Nanobody variants against flagellar basal-body rod protein FlgF

Target, FlgF from Hyphomicrobiales: MISTMTRYQMLQTNTALTKTLTQNDAIVKRDTDYYLANISKVKTVDEFMKDYRLFSYAMKAYGLGDMIYAKAFMKKVLTEGVADTKSMANKLVDPRYKEFAKAFDFAGKGDKATSQASATTEAVSKYYQQTLENKEGEQNEGVRLALYFKRKASSVTSTMGLLADKGLLTVMQTTFNIPKEASKASIDLQVRNLEKHINVKDFQDPKKVDKLIQRFSAMWDMNNSTLEEVAPVLTLFSDPTESAGISVDLMMSITKLRRGGF

Starting nanobody, numbered sequentially along the chain: EVQLVESGGGVVQPGGSLRLSCAASGFTIREYSTYWYRQAAGIERELIARIASDEPIIYVDSVKGRFTISRDNSENTMYLQMNSLRAEDTGLYYCAKSDSKHGYFSFGLIWGQGTLVTVSS

In silico complex, binder last:
């Protein structure tokens, strides 16, 4: 059984290999090929949402897989766009909707929305990253959260922005043993409580972020008993025919051998 | 095994009220984003409401002020209180959960079987 921190470090050491393995997954490749072949042909919000394969791919790339069937809601998000400060995307606290409407900017760019880099190459890159994080999270949610924090930390400019991001808030609450019930307090109190533990300016420093991830990973493993719950199962699956976890574990074994083993 | 079981559907007159329940098993409901969806005949399934522990509740415009989503974490159950019902509210009502503890990262939903609501005079 690999601890949260050990697995996170292996993925960070071998980013290119990890991306290549993700891209070579047969389902990922098939869905990505369809997306790239067809996305630029889509000219309207209705056309976009009507093609389930295109719409679901884009939604997953932006972490909105749970909202794929929320068609009326998402149509309003995409149609109103981001330019109007009163638009749905701008009123929602969750930043994913604004990011998505900006990336697929039918409101501002019309029939050119899906030819933009944000809708093509960037969407594909985000889909690969979301796929990796989802696969790692199926084995250990702590690893998904660590990867998420690493890639989002530098974009945090305020403690309020941290509270608005559910994934980042979970990382902070775990790291500093903050009860989930703290989210029932006033926004001002929540900000003050977080600022007792963190200075968001530190999130611009990769070394300080890595130290926070180290603390997070230890607290996560302690709270979730991941090693106790998985270790007996891993012993039973020493045979390499176990497929779902083996591809990631094989990647980690290759990483260890290339770095001189131990 | 993860299961979601809806109940409380039935026939009601316009202006009436119903309370739907979604009993969850195999997971702790407070740890996930959970949702009510509905599907009317010949119409795509649509979101009604979403509830998550650390986020504002989402309602679609057509139900704001009439419907209230809530959860009882001690009973591991989600509810939808539906007031001032209209004929347009007729449909099969589903509860759902995100496929991860943070709906924020999910690739999809896990669905219940649905409960039928009929609003007719």
């Amino acid at each position: 059984m690999i601890s949260t921190m050990t697995r996170y470090q292996m993925l960070q050491t071998n980013t290119a290999l990890t991306k290549t393995l993700t891209q070579n997954d047969a389902i990922v490749k098939r869905d990505t090929d369809y997306y790239l072949a067809n996305i630029s042909k889509v000219k309207t919000v209705d056309e976009f949402m009507k093609d389930y394969r295109l719409f679901s791919y884009a939604m997953k790339a932006y972490g909105l897989g749970d909202m794929i069937y929320a068609k009326a809601f998402m149509k309003k998000v995409l149609t109103e766009g981001v330019a109007d400060t009163k638009s749905m995307a701008n009123k929602l606290v969750d930043p994913r909707y604004k990011e998505f409407a900006k990336a697929f900017d039918f409101a501002g760019k019309g029939d050119k929305a899906t030819s933009q880099a944000s809708a093509t190459t960037e969407a594909v890159s985000k889909y690969y990253q979301q796929t990796l994080e989802n696969k790692e999270g199926e084995q250990n949610e702590g690893v998904r959260l660590a990867l998420y924090f690493k890639r989002k930390a530098s974009s945090v400019t305020s403690t309020m922005g941290l509270l608005a991001d559910k994934g980042l808030l979970t990382v902070m609450q775990t790291t500093f043993n903050i009860p989930k019930e703290a989210s029932k307090a006033s926004i001002d109190l929540q900000v003050r409580n977080l600022e007792k533990h963190i200075n968001v300016k530190d999130f611009q420093d990769p070394k300080k972020v890595d130290k926070l991830i180290q603390r997070f990973s230890a607290m996560w493993d302690m709270n979730n008993s991941t090693l106790e719950e998985v270790a007996p199962v891993l012993t039973l699956f020493s045979d390499p025919t176990e497929s779902a976890g083996i591809s990631v574990d094989l990647m980690m074994s290759i990483t260890k051998l290339r770095r001189g083993g131990f | 095994e993860v299961q979601l079981v809806e109940s409380g559907g039935g026939v009601v007159q316009p202006g009436g009220s119903l309370r739907l329940s979604c009993a969850a098993s195999g997971f702790t409901i407070r740890e996930y984003s959970t949702y009510w969806y509905r599907q009317a005949a010949g119409i795509e399934r649509e979101l009604i409401a979403r509830i998550a522990s650390d986020e504002p509740i989402i309602y679609v415009d057509s139900v704001k002020g009439r419907f209230t989503i809530s959860r009882d974490n001690s009973e591991n159950t989600m509810y939808l209180q539906m007031n001032s019902l209209r004929a347009e509210d007729t449909g099969l009502y589903y509860c759902a959960k995100s496929d991860s503890k943070h709906g924020y990262f999910s690739f999809g939903l896990i669905w219940g079987q649905g409960t039928l609501v009929t609003v007719s005079s």

All structures and binding outcomes described here were computed rather than measured.

1. Introducing R30V was predicted to leave binding to the target essentially intact. Neither arginine nor valine at this CDR1 position made a lasting contact with the target, which probably explains why the charge could be spared. Elsewhere, binder L47 no longer rested against target F73. The starting design remained the running best.

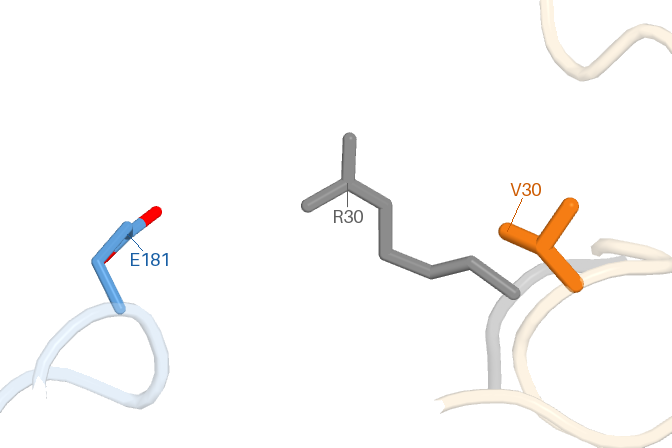
R30V near target E181, with the old side chain in gray, the new one in orange and the target in blue. Here and below, any dashes link polar atoms that lie close in one sampled model; only those that persist from model to model count as bonds in the text.

2. With Y104F, the modelled hold of the binder on the target tightened. The CDR3 tyrosine had lain against target D94, R96, Y148, D165 and K166, hydrogen bonding to D165 and, through its backbone, to R96. Phenylalanine, which lacks the hydroxyl, kept only the packing against Y148 and K166. Binder S98 gained a hydrogen bond to target D66, while binder D61 lost its salt bridge to target K76 and binder H102 its hydrogen bond to target T170. These contacts do not readily explain the gain. This mutant became the running best.

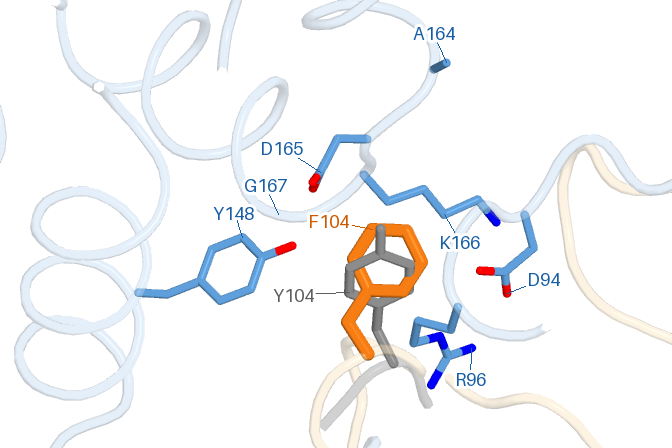
Y104F among target D94, R96, Y148, D165 and K166.

3. Per the model, S106Y probably did not alter affinity for the target. The CDR3 serine had made main-chain hydrogen bonds with target G63 and G65, and had touched D66 and bonded to its backbone. Tyrosine lost that last bond but extended the main-chain pairing to target L64 and lay against both D66 and R96. Binder S98 let go of target D66. Gains and losses may have cancelled, and the mutation was not kept.

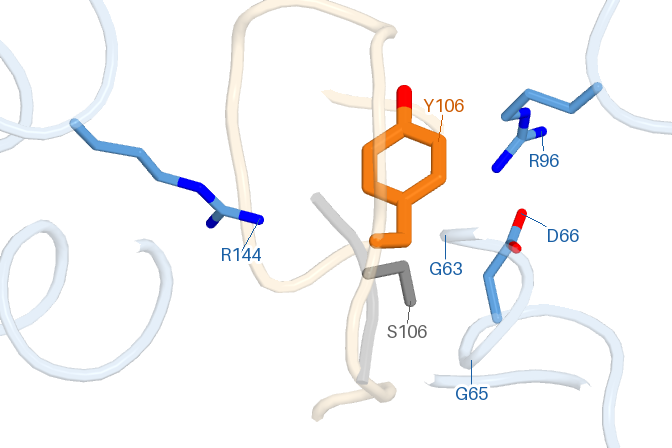
S106Y beside target G63, G65, D66 and R96.

4. For S106F, the predicted outcome was a large loss of affinity. Phenylalanine still touched target D66, but of the serine's hydrogen bonds it retained only the main-chain one to G65. Binder S98 again lost target D66, and new packing by binder L47, P56 and H102 did not compensate. Since tyrosine had been tolerated, ring size alone is an unlikely cause, and the reduced hydrogen bonding to this target loop fits better. S106 stayed.

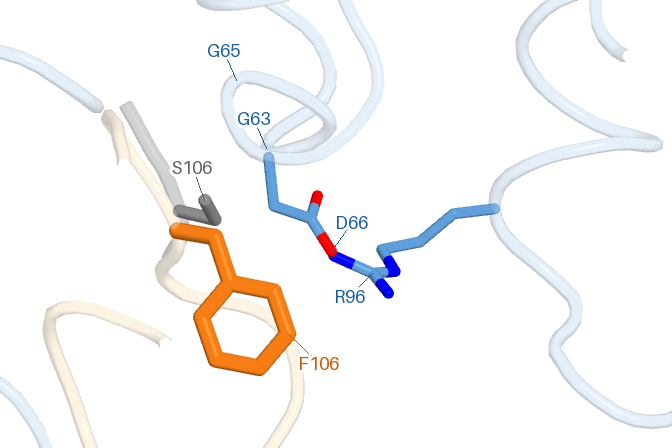
S106F beside target G63, G65, D66 and R96.

5. The next mutant combined S106D and G108D, which greatly worsened predicted binding. In the running best, binder S106 bonded to the target loop carrying D66, and binder G108 grazed target G65 and D66. The mutant could not be placed reliably, so its contacts are unknown. Repulsion between the new carboxylates and D66 is plausible, but neither mutation can be blamed individually. Both were dropped.

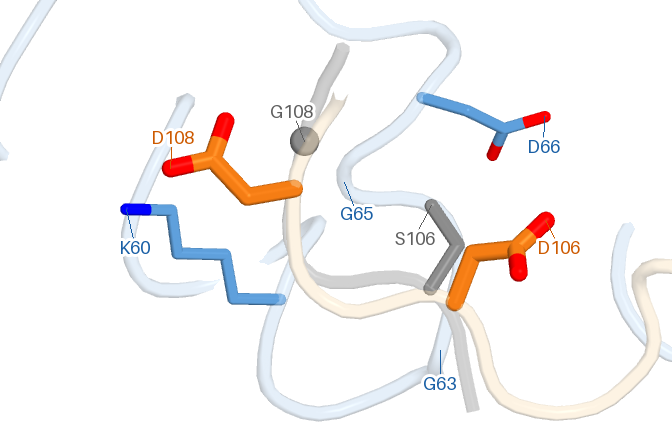
S106D and G108D with target K60, G63, G65 and D66.

6. Introducing G108S was predicted to lower binding to the target. The glycine's faint contact with target G65 and D66 gave way to a serine with no consistent partner, and binder S98 lost its hold on D66. Glycine may permit a close approach or a CDR3 shape that a side chain disturbs. The running best was unchanged.

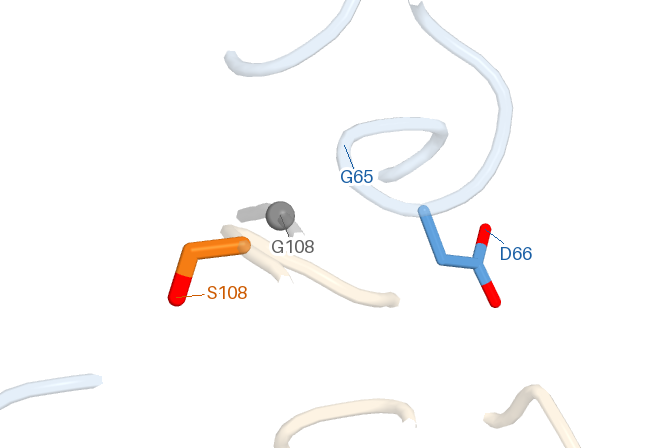
G108S next to target G65 and D66.

7. With H102D and F104Q together, the computed hold on the target loosened sharply. Binder H102 had no stable contact in the running best, and aspartate there only brushed target K166. At binder position 104, glutamine gave up the ring's packing against target Y148 and K166 for contact with L145 and a backbone hydrogen bond to R96. Losing Y148 may have mattered, although the two mutations were not tested separately. Neither was carried forward.

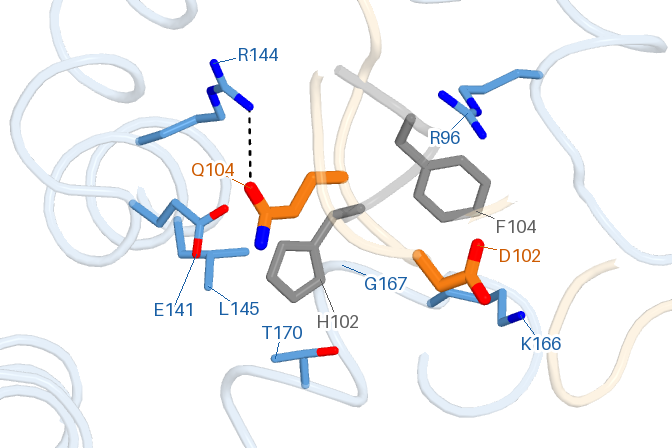
H102D and F104Q among target R96, E141, L145, K166 and T170.

8. Per the model, F105A probably left affinity about where it was. The CDR3 phenylalanine had leaned on target Y148, whereas alanine made only glancing contact with G63, R96, Q130 and R144. The hydrogen bond from binder S98 to target D66 also disappeared. The ring therefore seemed dispensable in this background, but removing it brought no advantage and F105 was retained.

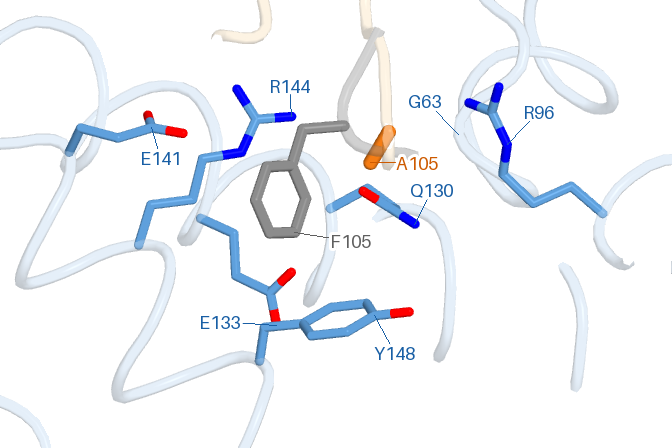
F105A surrounded by target G63, R96, Q130, R144 and Y148.

9. For S100E, the predicted outcome was a loss of affinity. The CDR3 serine had only just reached target R144. Glutamate lay against that arginine and formed a salt bridge with it, but also came close to target E141. Repulsion from E141, plus the cost of taking a carboxylate out of water, may have outweighed both this bridge and a new one between binder D54 and target K166. The mutation was discarded.

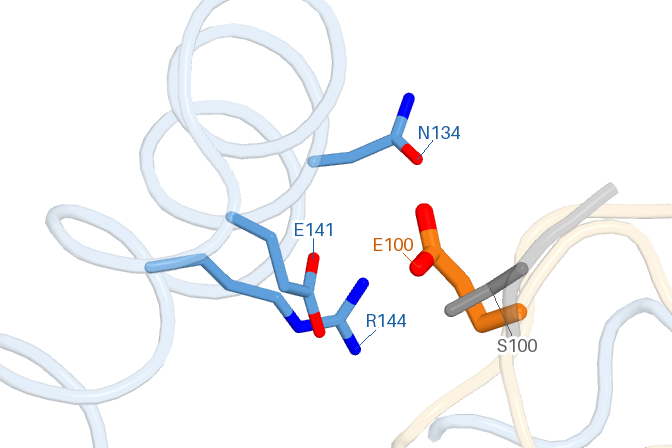
S100E near target N134, E141 and R144.

10. Next came H102W, which made predicted binding much worse. The histidine had no persistent contact in the running best, and the tryptophan mutant gave no dependable binding arrangement. In the starting design, H102 had sat against target E141, L145 and T170, so the space may be too tight for an indole, though no contacts confirm this. H102 stayed.

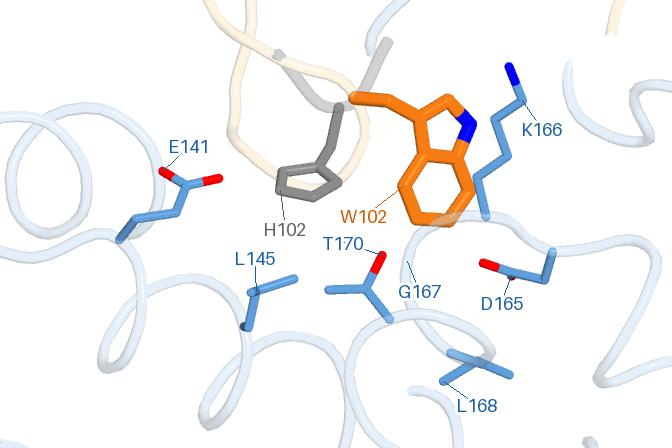
H102W laid onto the earlier design's pose, with target E141, L145, K166 and T170.

11. Introducing Y35N and L109K was predicted to lower binding severely. Binder Y35 in CDR1 and L109 in CDR3 had both pressed against target D66, with the tyrosine also hydrogen bonding to it. The model could not settle on a position for the double mutant. Although lysine might seem a good partner for aspartate, the pair of mutations may have dismantled the close fit around D66. Their separate effects are unknown, and neither was kept.

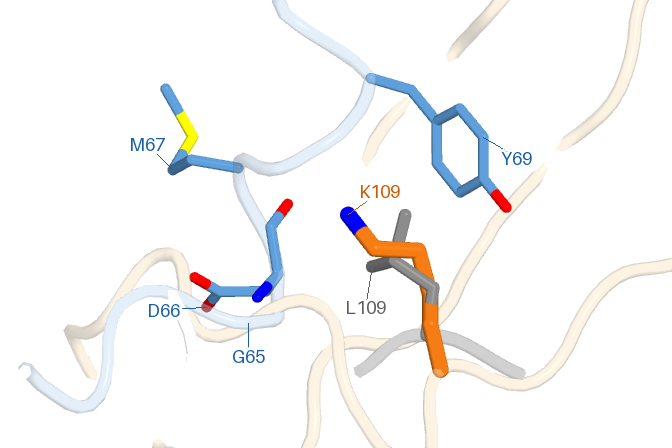
L109K laid onto the earlier design's pose, with target G65, D66, M67 and Y69.

12. With F107N, the predicted hold of the binder on the target tightened. The CDR3 phenylalanine had rested on target K60, Y127, Q130 and T131. Asparagine kept the K60 contact and added a hydrogen bond to target N134, so a small amide may suit this largely polar patch better than a hydrophobic ring. Elsewhere, binder R50 formed a salt bridge with target D66 as binder S98 withdrew, and binder S106 lost its bond to target G63. Binder E46 and L47 settled against target A72 and F73, respectively. The running best now carried Y104F and F107N.

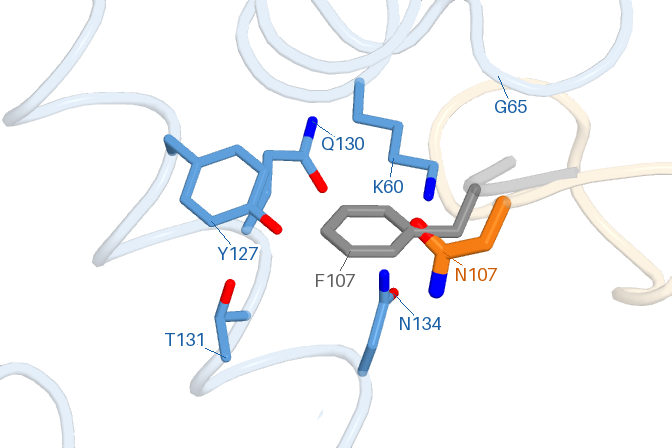
F107N among target K60, Y127, Q130, T131 and N134.

13. Per the model, R50H probably lowered affinity by a wide margin. The CDR2 arginine had formed a salt bridge with target D66 while sitting near the like charge of target R96. The shorter, mostly neutral histidine engaged neither, and binder E46 lost contact with target A72. Arginine's reach and attraction to D66 apparently outweighed any repulsion from R96 here. R50 was retained.

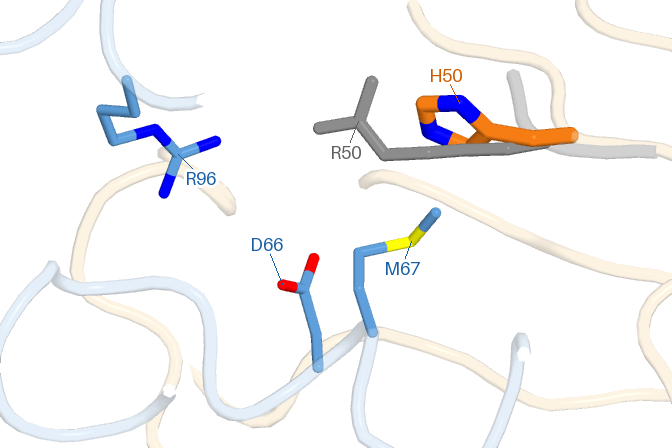
R50H with target D66, M67 and R96.

14. For G103T with F104R, the predicted outcome was a gain of affinity. Binder G103 had offered a backbone hydrogen bond to target R96; threonine also bonded to R96 and added packing against target D66. At binder position 104, arginine preserved the phenylalanine's contact with target R96 and Y148 and its backbone bond to Q130, lost K166, and gained a hydrogen bond to Y148. The added contacts may have offset the nearby positive charges of target R96 and K152, as well as the loss of binder R50's salt bridge to D66. Neither mutation can be credited alone, and both entered the running best.

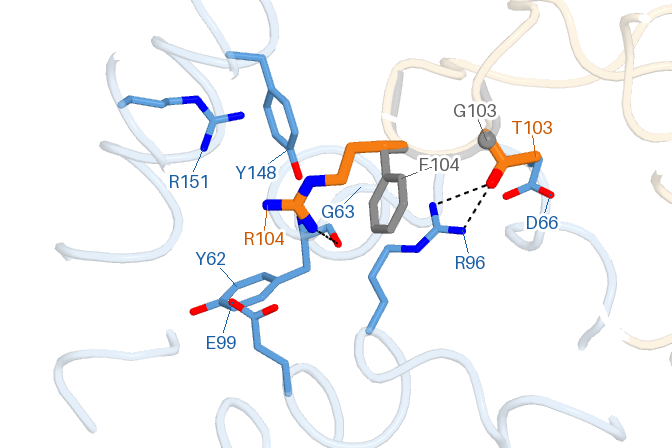
G103T and F104R among target D66, R96, E99 and Y148.

15. The mutation S106N worsened predicted binding. Serine had hydrogen bonded to the backbone of target D66, and asparagine still touched and bonded to that residue. However, binder T103 lost its contacts with target D66 and R96, and binder Y37 lost its bond to the backbone of target A70. The altered bonding may have shifted neighbouring residues, at a cost that a new salt bridge from binder R104 to target D94 did not repay. S106 was kept.

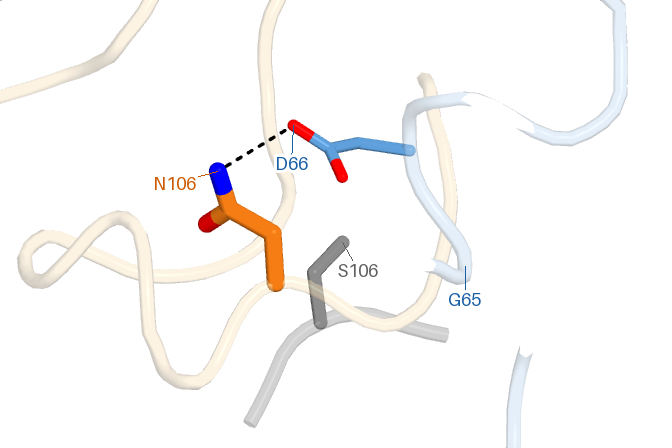
S106N beside target G65 and D66.

The best design overall was mutant 14, which differed from the start by G103T, Y104R and F107N. It was predicted to bind far better than the starting nanobody, and its interface was modelled with confidence.

Final sequence: EVQLVESGGGVVQPGGSLRLSCAASGFTIREYSTYWYRQAAGIERELIARIASDEPIIYVDSVKGRFTISRDNSENTMYLQMNSLRAEDTGLYYCAKSDSKHTRFSNGLIWGQGTLVTVSS

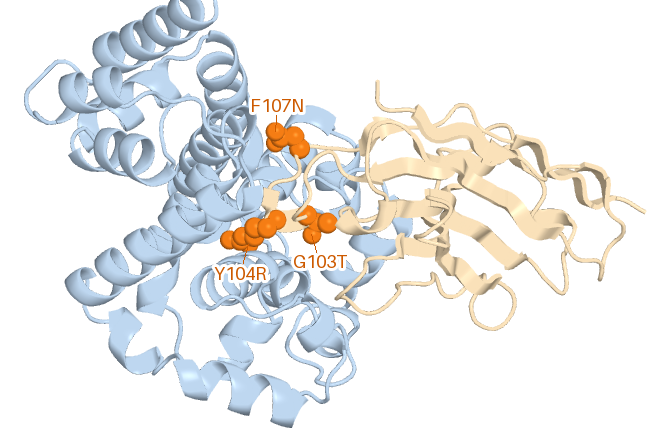
The whole final complex, with the target in pale blue, the binder in pale orange and the side chains that differ from the start as orange spheres.

The predictions favor a binder that closely surrounds target D66, here with Y35, T103, S106 and L109. At binder position 106 they favor serine, with tyrosine about equal, and they prefer glycine at 108 and arginine at 50. On the target's helices they favor a small amide at binder position 107, bonding to target N134, and a side chain at 104 that lies against target Y148. Phenylalanine there outranked tyrosine, and arginine paired with T103 did better still. Binder F105 also met Y148, but alanine was tolerated when tried. The nanobody framework supplied further contacts that were never varied: Y37, L47 and W111 covered the target patch of Y69, A70 and F73, while binder E44 and D61 paired with target K71 and K76.

The predictions disfavor phenylalanine or asparagine at binder position 106, serine at 108, histidine at 50, tryptophan at 102, and glutamate at 100, where target E141 adjoins R144. They also weigh strongly against the pairs S106D with G108D, H102D with F104Q, and Y35N with L109K.